Engineer: The binder covers a largely hydrophobic patch of helices and adjoining loops on 7-cyano-7-deazaguanine synthase from Bacteroides fragilis.

The target sequence is: MKNDSAVVLFSGGQDSTTCLFWAKKHFKKVYALSFLYGQKHAHEVELARGIAERAGVEFHVMDTSFIGSLGSNSLTDTSISMDEDKPKDSFPNTFVPGRNLFFLSIAAVFAREQGAFHLVTGVSQTDYSGYPDCRDSFIKSLNVTLNLAMDEQFVIHTPLMWIDKAETWALADELGVFDLVRNETLTCYNGIPADGCGHCPACKLRKQGLEEYLSKRNR

The starting design, a 63-residue minibinder with three helices, is: SETPKQRMVRAVIGILRAHLEVVRADRDASGGAGRRELAAYARQIERWIGVLESPEVQERLRQ

The predicted pose of the binder on its target:
């Protein structure tokens, strides 16, 4: 690889925390980059900071509050809450199409400033939402775009792209961090860490994967 | 006079515009459902650029 430094797009949820420890195994220097885009998101950022600090990973916050309520309405679609039977995304807030593109673009600019040319993100094409910027082909297209636009040799890594939630738990266990991920990460839309509230779409998907994994492991 | 955050956002807009050009080219070379999907994605990228270039966002970047 061109260098041994990576930036992980890090929310402190199940997926991004698994990716953080995956990155620690693959790179000598890892930066965790979290995004702040509202005061209600601050609790989530502080939880993420705690995990990164315990992992010995340099932690940074990109404040995107400049997008304001106009930008927030364009980037967070409240109509998503009308379909509570379908997973919305892997993040605690409502997620709109193209948010991964926005955050990956910011992460690329940040990473270049650190002299890092590896980006790690927890997107998955098995995401029920079907958002274009979660698909492998769009991630690869963006990678080409970054390198042409910035005259660099970035590599975007997507360790979770082709695995489901149960397999994501298996990866955390293989990395030696199953208990940390289960007990300390925040996936719940209602801000309850670990197993969460038990009834939001994120908690249901997380629990489904956990039960499937534990069933297989205990056989 | 441009702040570090203003420079970052300008670079991000540049990346989005470059990506939009690729998506538009792929759309124009596609037909059927693939063309419709790429057109929707192109409109989403345009919306992100519009938000970032909006007077409200640009004013906040100056503060």
């Amino acid at each position: 690889m061109k260098n041994d430094s990576a930036v992980v797009l890090f929310s402190g949820g199940q997926d991004s925390t698994t990716c953080l420890f995956w990155a620690k195994k693959h790179f000598k220097k890892v930066y965790a980059l979290s995004f702040l885009y509202g005061q209600k998101h601050a609790h989530e950022v502080e939880l993420a900071r705690g995990i990164a600090e315990r992992a010995g990973v340099e932690f940074h916050v990109m404040d995107t509050s400049f997008i304001g309520s106009l930008g927030s309405n364009s980037l967070t679609d409240t109509s998503i809450s009308m379909d509570e039977d379908k997973p919305k995304d892997s993040f605690p807030n409502t997620f709109v199409p193209g948010r991964n593109l926005f955050f990956l673009s910011i992460a690329a600019v940040f990473a270049r400033e650190q002299g890092a040319f590896h980006l790690v993100t927890g997107v998955s094409q098995t995401d029920y939402s079907g958002y274009p910027d979660c698909r492998d082909s769009f991630i690869k297209s963006l990678n080409v775009t970054l390198n042409l636009a910035m005259d660099e040799q970035f590599v975007i890594h997507t360790p979770l792209m082709w695995i489901d939630k149960a397999e994501t738990w298996a990866l955390a266990d293989e990395l030696g961090v199953f208990d940390l991920v289960r007990n300390e990460t925040l996936t719940c839309y209602n801000g309850i860490p670990a197993d969460g509230c038990g009834h939001c779409p994120a908690c249901k998907l997380r629990k489904q994967g956990l039960e499937e994994y534990l069933s297989k492991r205990n056989r | 006079s441009e702040t570090p955050k203003q420079r970052m956002v300008r670079a991000v807009i540049g990346i989005l515009r470059a990506h939009l050009e690729v998506v538009r080219a792929d759309r124009d070379a596609s037909g059927g459902a693939g063309r419709r999907e790429l057109a929707a994605y192109a409109r989403q990228i345009e919306r992100w650029i519009g938000v970032l270039e909006s007077p409200e966002v640009q004013e906040r970047l100056r503060q």

Analyst: All structures and binding effects here are predictions from modelled interfaces, not measurements.

Engineer: Binder R60, in helix 3, rests against target F66. Would R60M make the complex more or less stable?

Analyst: Far less stable, by prediction, so the start remains the running best. Methionine still touches F66, while binder H19 loses target S141 and L142. Arginine's polar tip may matter, but the contacts don't explain so large a drop.

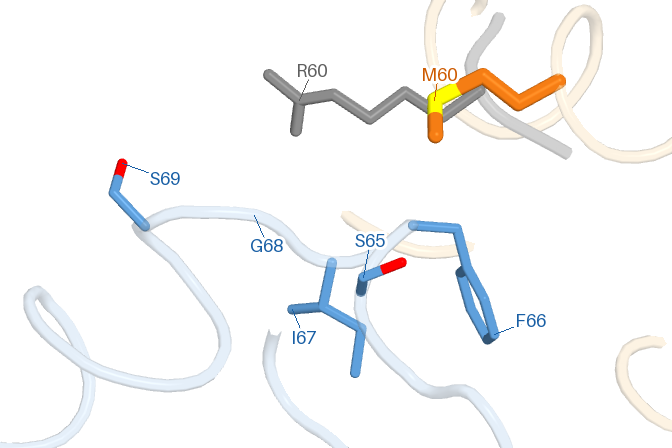
R60M beside target F66 and I67, with the old side chain gray, the new one orange and target residues blue. Throughout, dashed lines are the polar contacts of just the one model drawn; only those that persist from model to model count as bonds in the text.

Engineer: Binder K5 in helix 1 also touches target F66, while G34 in helix 2 has no steady partner. Any binding penalty from K5N+G34M?

Analyst: None; it's a predicted bonus, and this becomes the running best. Neither new side chain holds a steady target contact in this model, so the gain is unexplained and belongs to the pair.

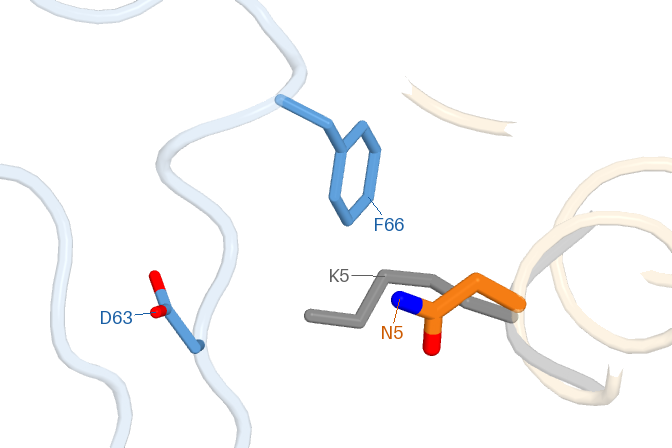
K5N near target D63 and F66.

Engineer: Binder M8, in helix 1, lies against target F66, I106 and V109. Characterise the outcome of M8L.

Analyst: Predicted binding is impaired, so methionine stays. Leucine keeps I106 and V109 and trades F66 for target M62. The site is still hydrophobic, and that trade alone offers no clear explanation.

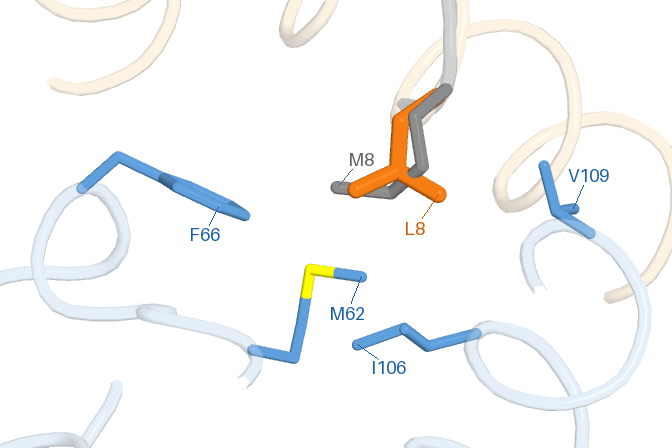
M8L among target M62, F66, I106 and V109.

Engineer: Binder R47, in helix 2, makes no lasting target contact. Does R47N leave binding unchanged?

Analyst: No, predicted binding dips slightly, and arginine stays. Asparagine hydrogen-bonds to target S74, but binder H19, L38 and Y41 lose target L142, F138 and P132, respectively. The lost packing may outweigh the new bond.

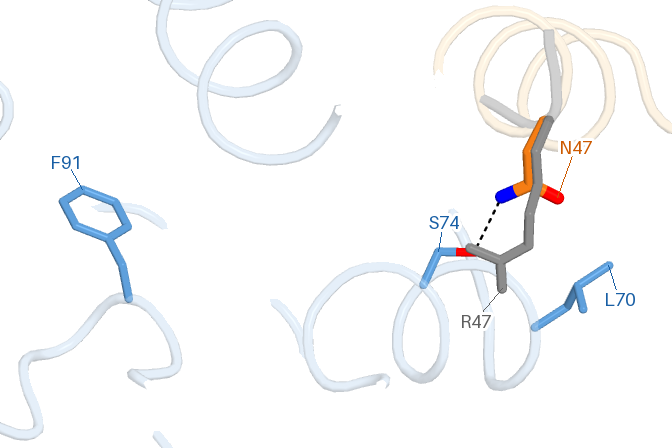
R47N near target L70, S74 and F91.

Engineer: Binder H19, in helix 1, touches target S141 and L142 and hydrogen-bonds to T145; M8 and R47 sit as before. Should M8I+H19D+R47F bind worse than the running best?

Analyst: Yes, far worse in the prediction, so it is dropped. F47 reaches target L70, S74 and F95, but I8 touches only M62, and D19 keeps only T145. Lost packing and a carboxylate near hydrophobic residues are plausible costs, though no substitution is isolated.

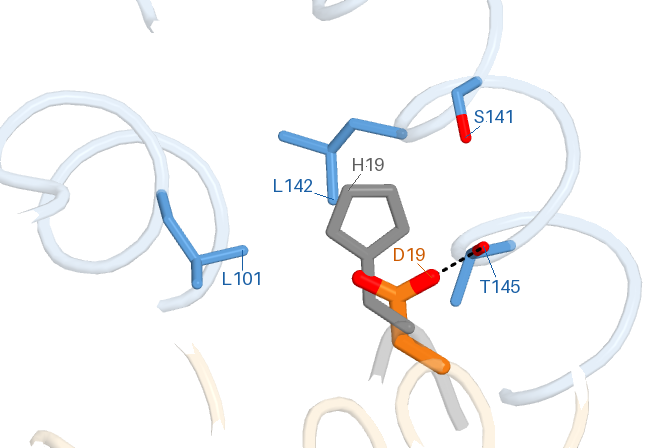
H19D beside target L101, S141, L142 and T145.

Engineer: Binder A11 grazes target V109. In helix 2, Y41 contacts target P132, D133 and F138, and I45 meets L101. How would A11L+Y41L+I45T affect the complex's stability?

Analyst: It is predicted to be more stable, and all three carry forward. L11 settles against V109, L41 retains P132 and F138, and T45 retains L101. Fuller hydrophobic coverage of V109 may help, but the credit is shared.

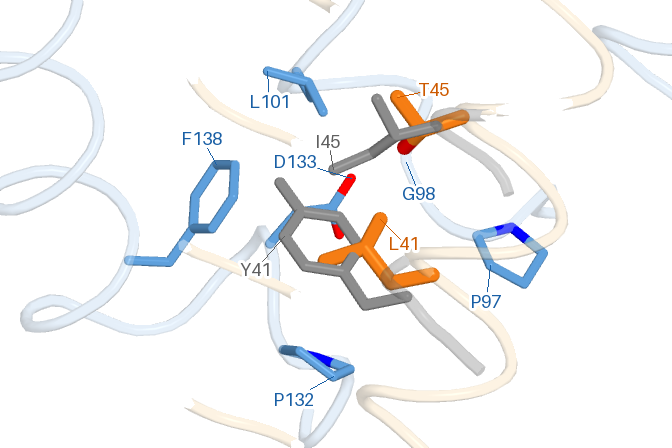
Y41L and I45T near target L101, P132, D133 and F138.

Engineer: Binder H19 now touches target L101, F138, S141 and L142 and hydrogen-bonds to T145. Does H19Q carry a penalty?

Analyst: No, a slight predicted bonus makes it the running best. Glutamine keeps the hydrophobic neighbours and hydrogen-bonds to both S141 and T145. Its neutral amide probably suits these hydroxyls beside a nonpolar surface.

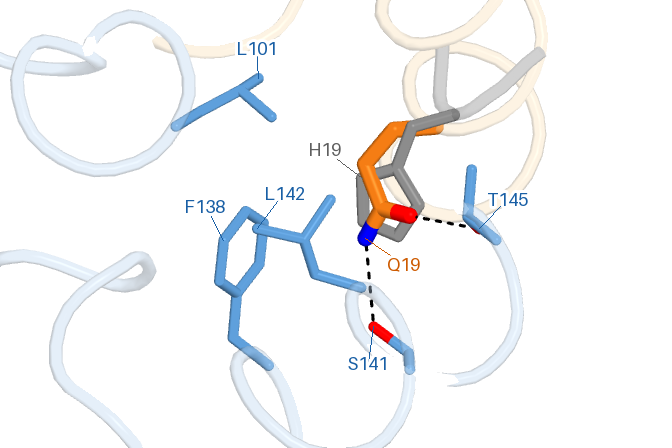
H19Q among target L101, F138, S141, L142 and T145.

Engineer: Besides that Q19 site, binder M8 covers target I106, V109 and F110, and W48 in helix 2 nestles against S74, L75, G98 and F102. How would you characterise M8F+Q19N+W48T?

Analyst: Predicted binding is severely impaired, and the mutant is set aside. It has no reliable modelled placement, so its contacts can't be read. Removing the large indole and shortening the amide could both cost contacts, but blame can't be assigned.

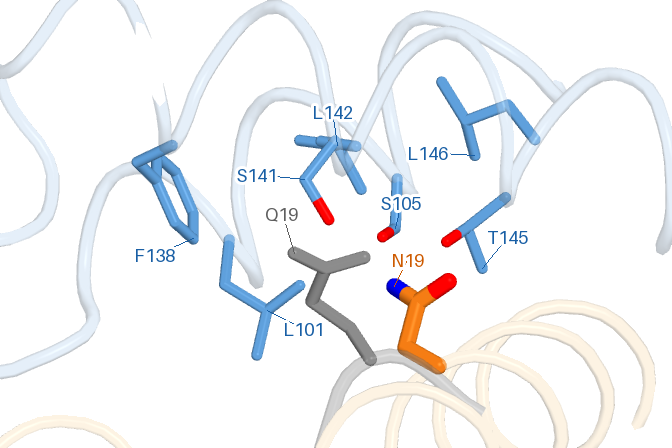
Q19N with target L101, S141, L142 and T145.

Engineer: Binder Q19 bonds to target S141 and T145, and V51 in helix 2 touches target I67. Is binding unchanged with Q19H+V51L?

Analyst: Yes, about unchanged by prediction, so the running best stands. Histidine loses the S141 hydrogen bond, and L51 only brushes target L70, G71 and S74. Target R135 switches its salt bridge from binder D26 to E37. Histidine's retained packing may keep the difference small.

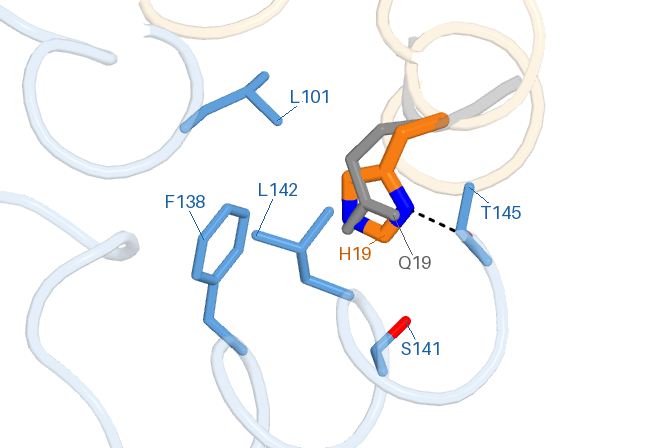
Q19H among target L101, F138, S141, L142 and T145.

Engineer: Binder R7 forms a salt bridge with target E113, V12 sits against S105 and I106, and L41 touches P132. Should R7H+V12G+L41Q bind worse than the running best?

Analyst: Yes, it is expected to bind worse and isn't kept. H7 makes a hydrogen bond to E113 instead, G12 scarcely reaches the target, and Q41 still touches P132. Glycine may leave a gap and loosen helix 1, though the lost charge pair could also contribute.

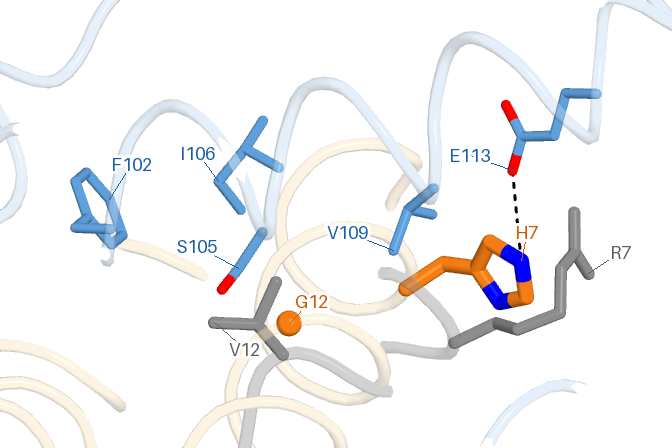
V12G and R7H near target S105, I106, V109 and E113.

Engineer: Binder A18 skims target T145, next to Q19's hydrogen bonds, and Q44 skims target S74 and P97. Would A18T+Q19H+Q44I make the complex more or less stable?

Analyst: About equally stable in the model, so nothing carries forward. T18 contacts target T145 and A149, and I44 contacts P97 and P132, while H19 lacks glutamine's S141 bond and L142 contact. Gains and losses may cancel.

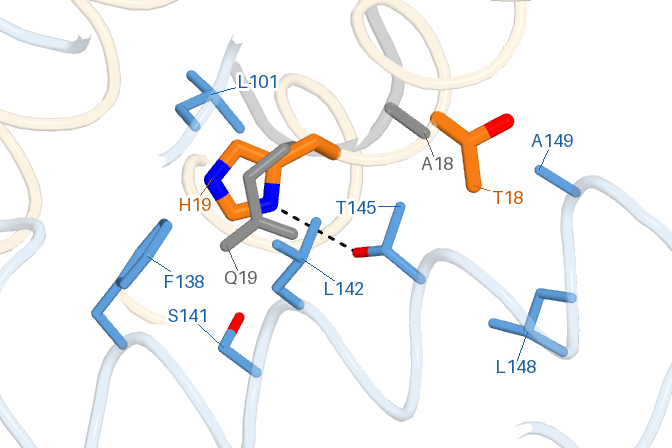
Q19H and A18T near target S141, T145 and A149.

Engineer: Binder V51 leans on target I67. Any penalty from V51L alone?

Analyst: None predicted, and no bonus either, so valine stays. Leucine only grazes target I67 and G71, suggesting that close packing at this loop contributes little.

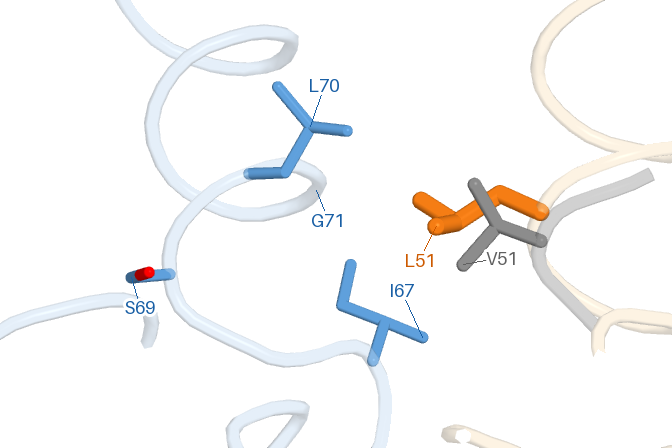
V51L beside target I67, S69, L70 and G71.

Engineer: Starting again from binder A18's light touch on target T145 and V51's contact with I67, characterise A18V+V51L.

Analyst: Modelled binding is impaired, so neither is kept. V18 meets target T145 and A149, L51 meets I67, L70 and L75, and binder Q19 loses target L101. Since V51L alone is neutral, suspicion falls on A18V or the pairing. Bulk alone seems an incomplete explanation, because similarly sized threonine is tolerated in another combination.

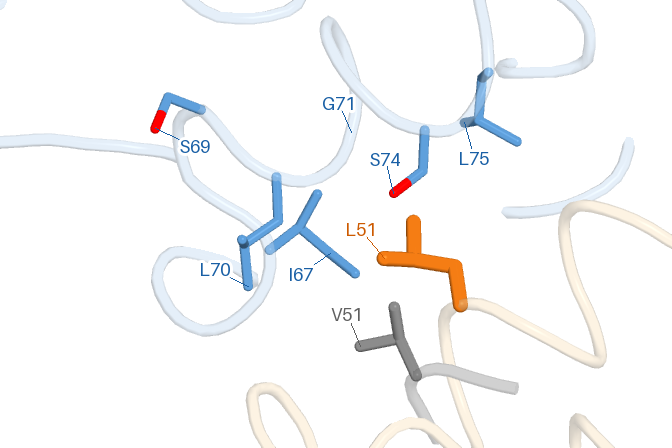
V51L near target I67, L70 and L75.

Engineer: Binder M8 rests on target I106, V109 and F110. Does M8W leave binding unchanged?

Analyst: Yes, roughly, by prediction, and methionine stays. Tryptophan touches target M62, I106 and V109, while binder R7 loses its salt bridge. There appears to be room for a large ring. Leucine has those same partners and fares worse, so contacts alone don't explain this position.

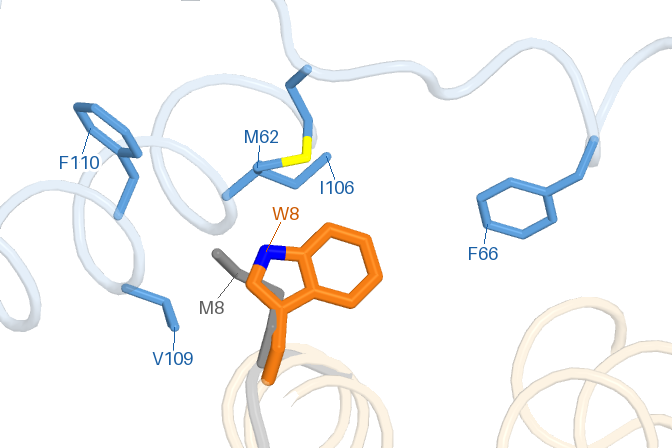
M8W among target M62, F66, I106, V109 and F110.

Engineer: Binder L38, in helix 2, touches target P132. Should L38Y bind worse than the running best?

Analyst: Yes, predicted binding is worse. Tyrosine finds no steady target contact, and binder Q19 loses target L101 and F138. The larger ring may fit poorly and shift nearby packing.

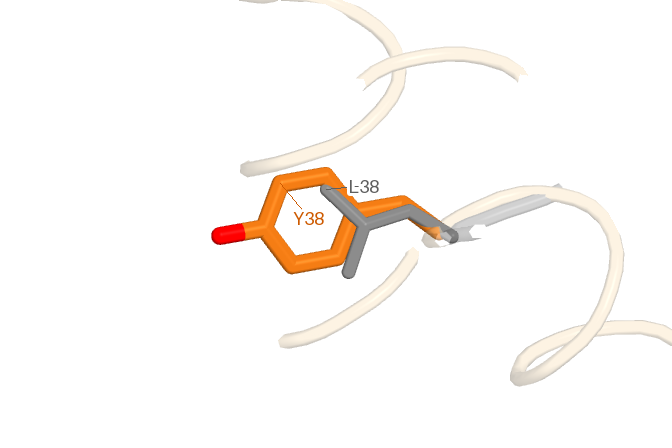
L38Y, with the old binder laid onto the new pose and no target residue close enough to draw.

Engineer: Which design is best overall?

Analyst: The one carrying K5N+A11L+H19Q+G34M+Y41L+I45T, predicted to bind far better than the start.

Its sequence is: SETPNQRMVRLVIGILRAQLEVVRADRDASGGAMRRELAALARQTERWIGVLESPEVQERLRQ

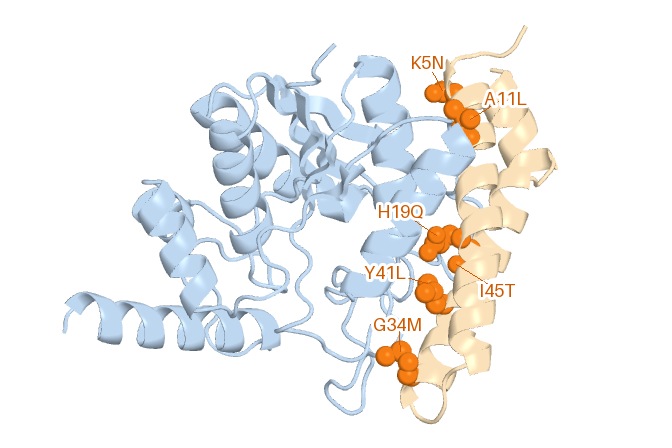
The whole final complex, with the target pale blue, the binder pale orange and side chains that differ from the start as orange spheres.

Engineer: What does this target want from a binder?

Analyst: The predictions favor a hydrophobic face on helix 1. Binder M8, L11 and V12 cover the target helix around I106 and V109, while V9, I15 and L16, never varied here, reach F66, L146 and L101, respectively. Position 19 favors a neutral hydrogen-bonding side chain long enough to pack as well, with glutamine at most slightly ahead of histidine.

On helix 2, binder M34 touches target Y128 and R135 in the final model, L38 and L41 cover P132, and W48 lies between L75 and F102. Around these, binder R7 and D26 pair with target E113 and R135, and R60 hydrogen-bonds to the backbone of target F66.

Single substitutions argue against methionine at binder position 60, leucine at 8, tyrosine at 38 and, mildly, asparagine at 47. The predictions also disfavor mutants with glycine at 12, valine at 18, aspartate or asparagine at 19, or threonine at 48, though each of those appears only alongside other substitutions.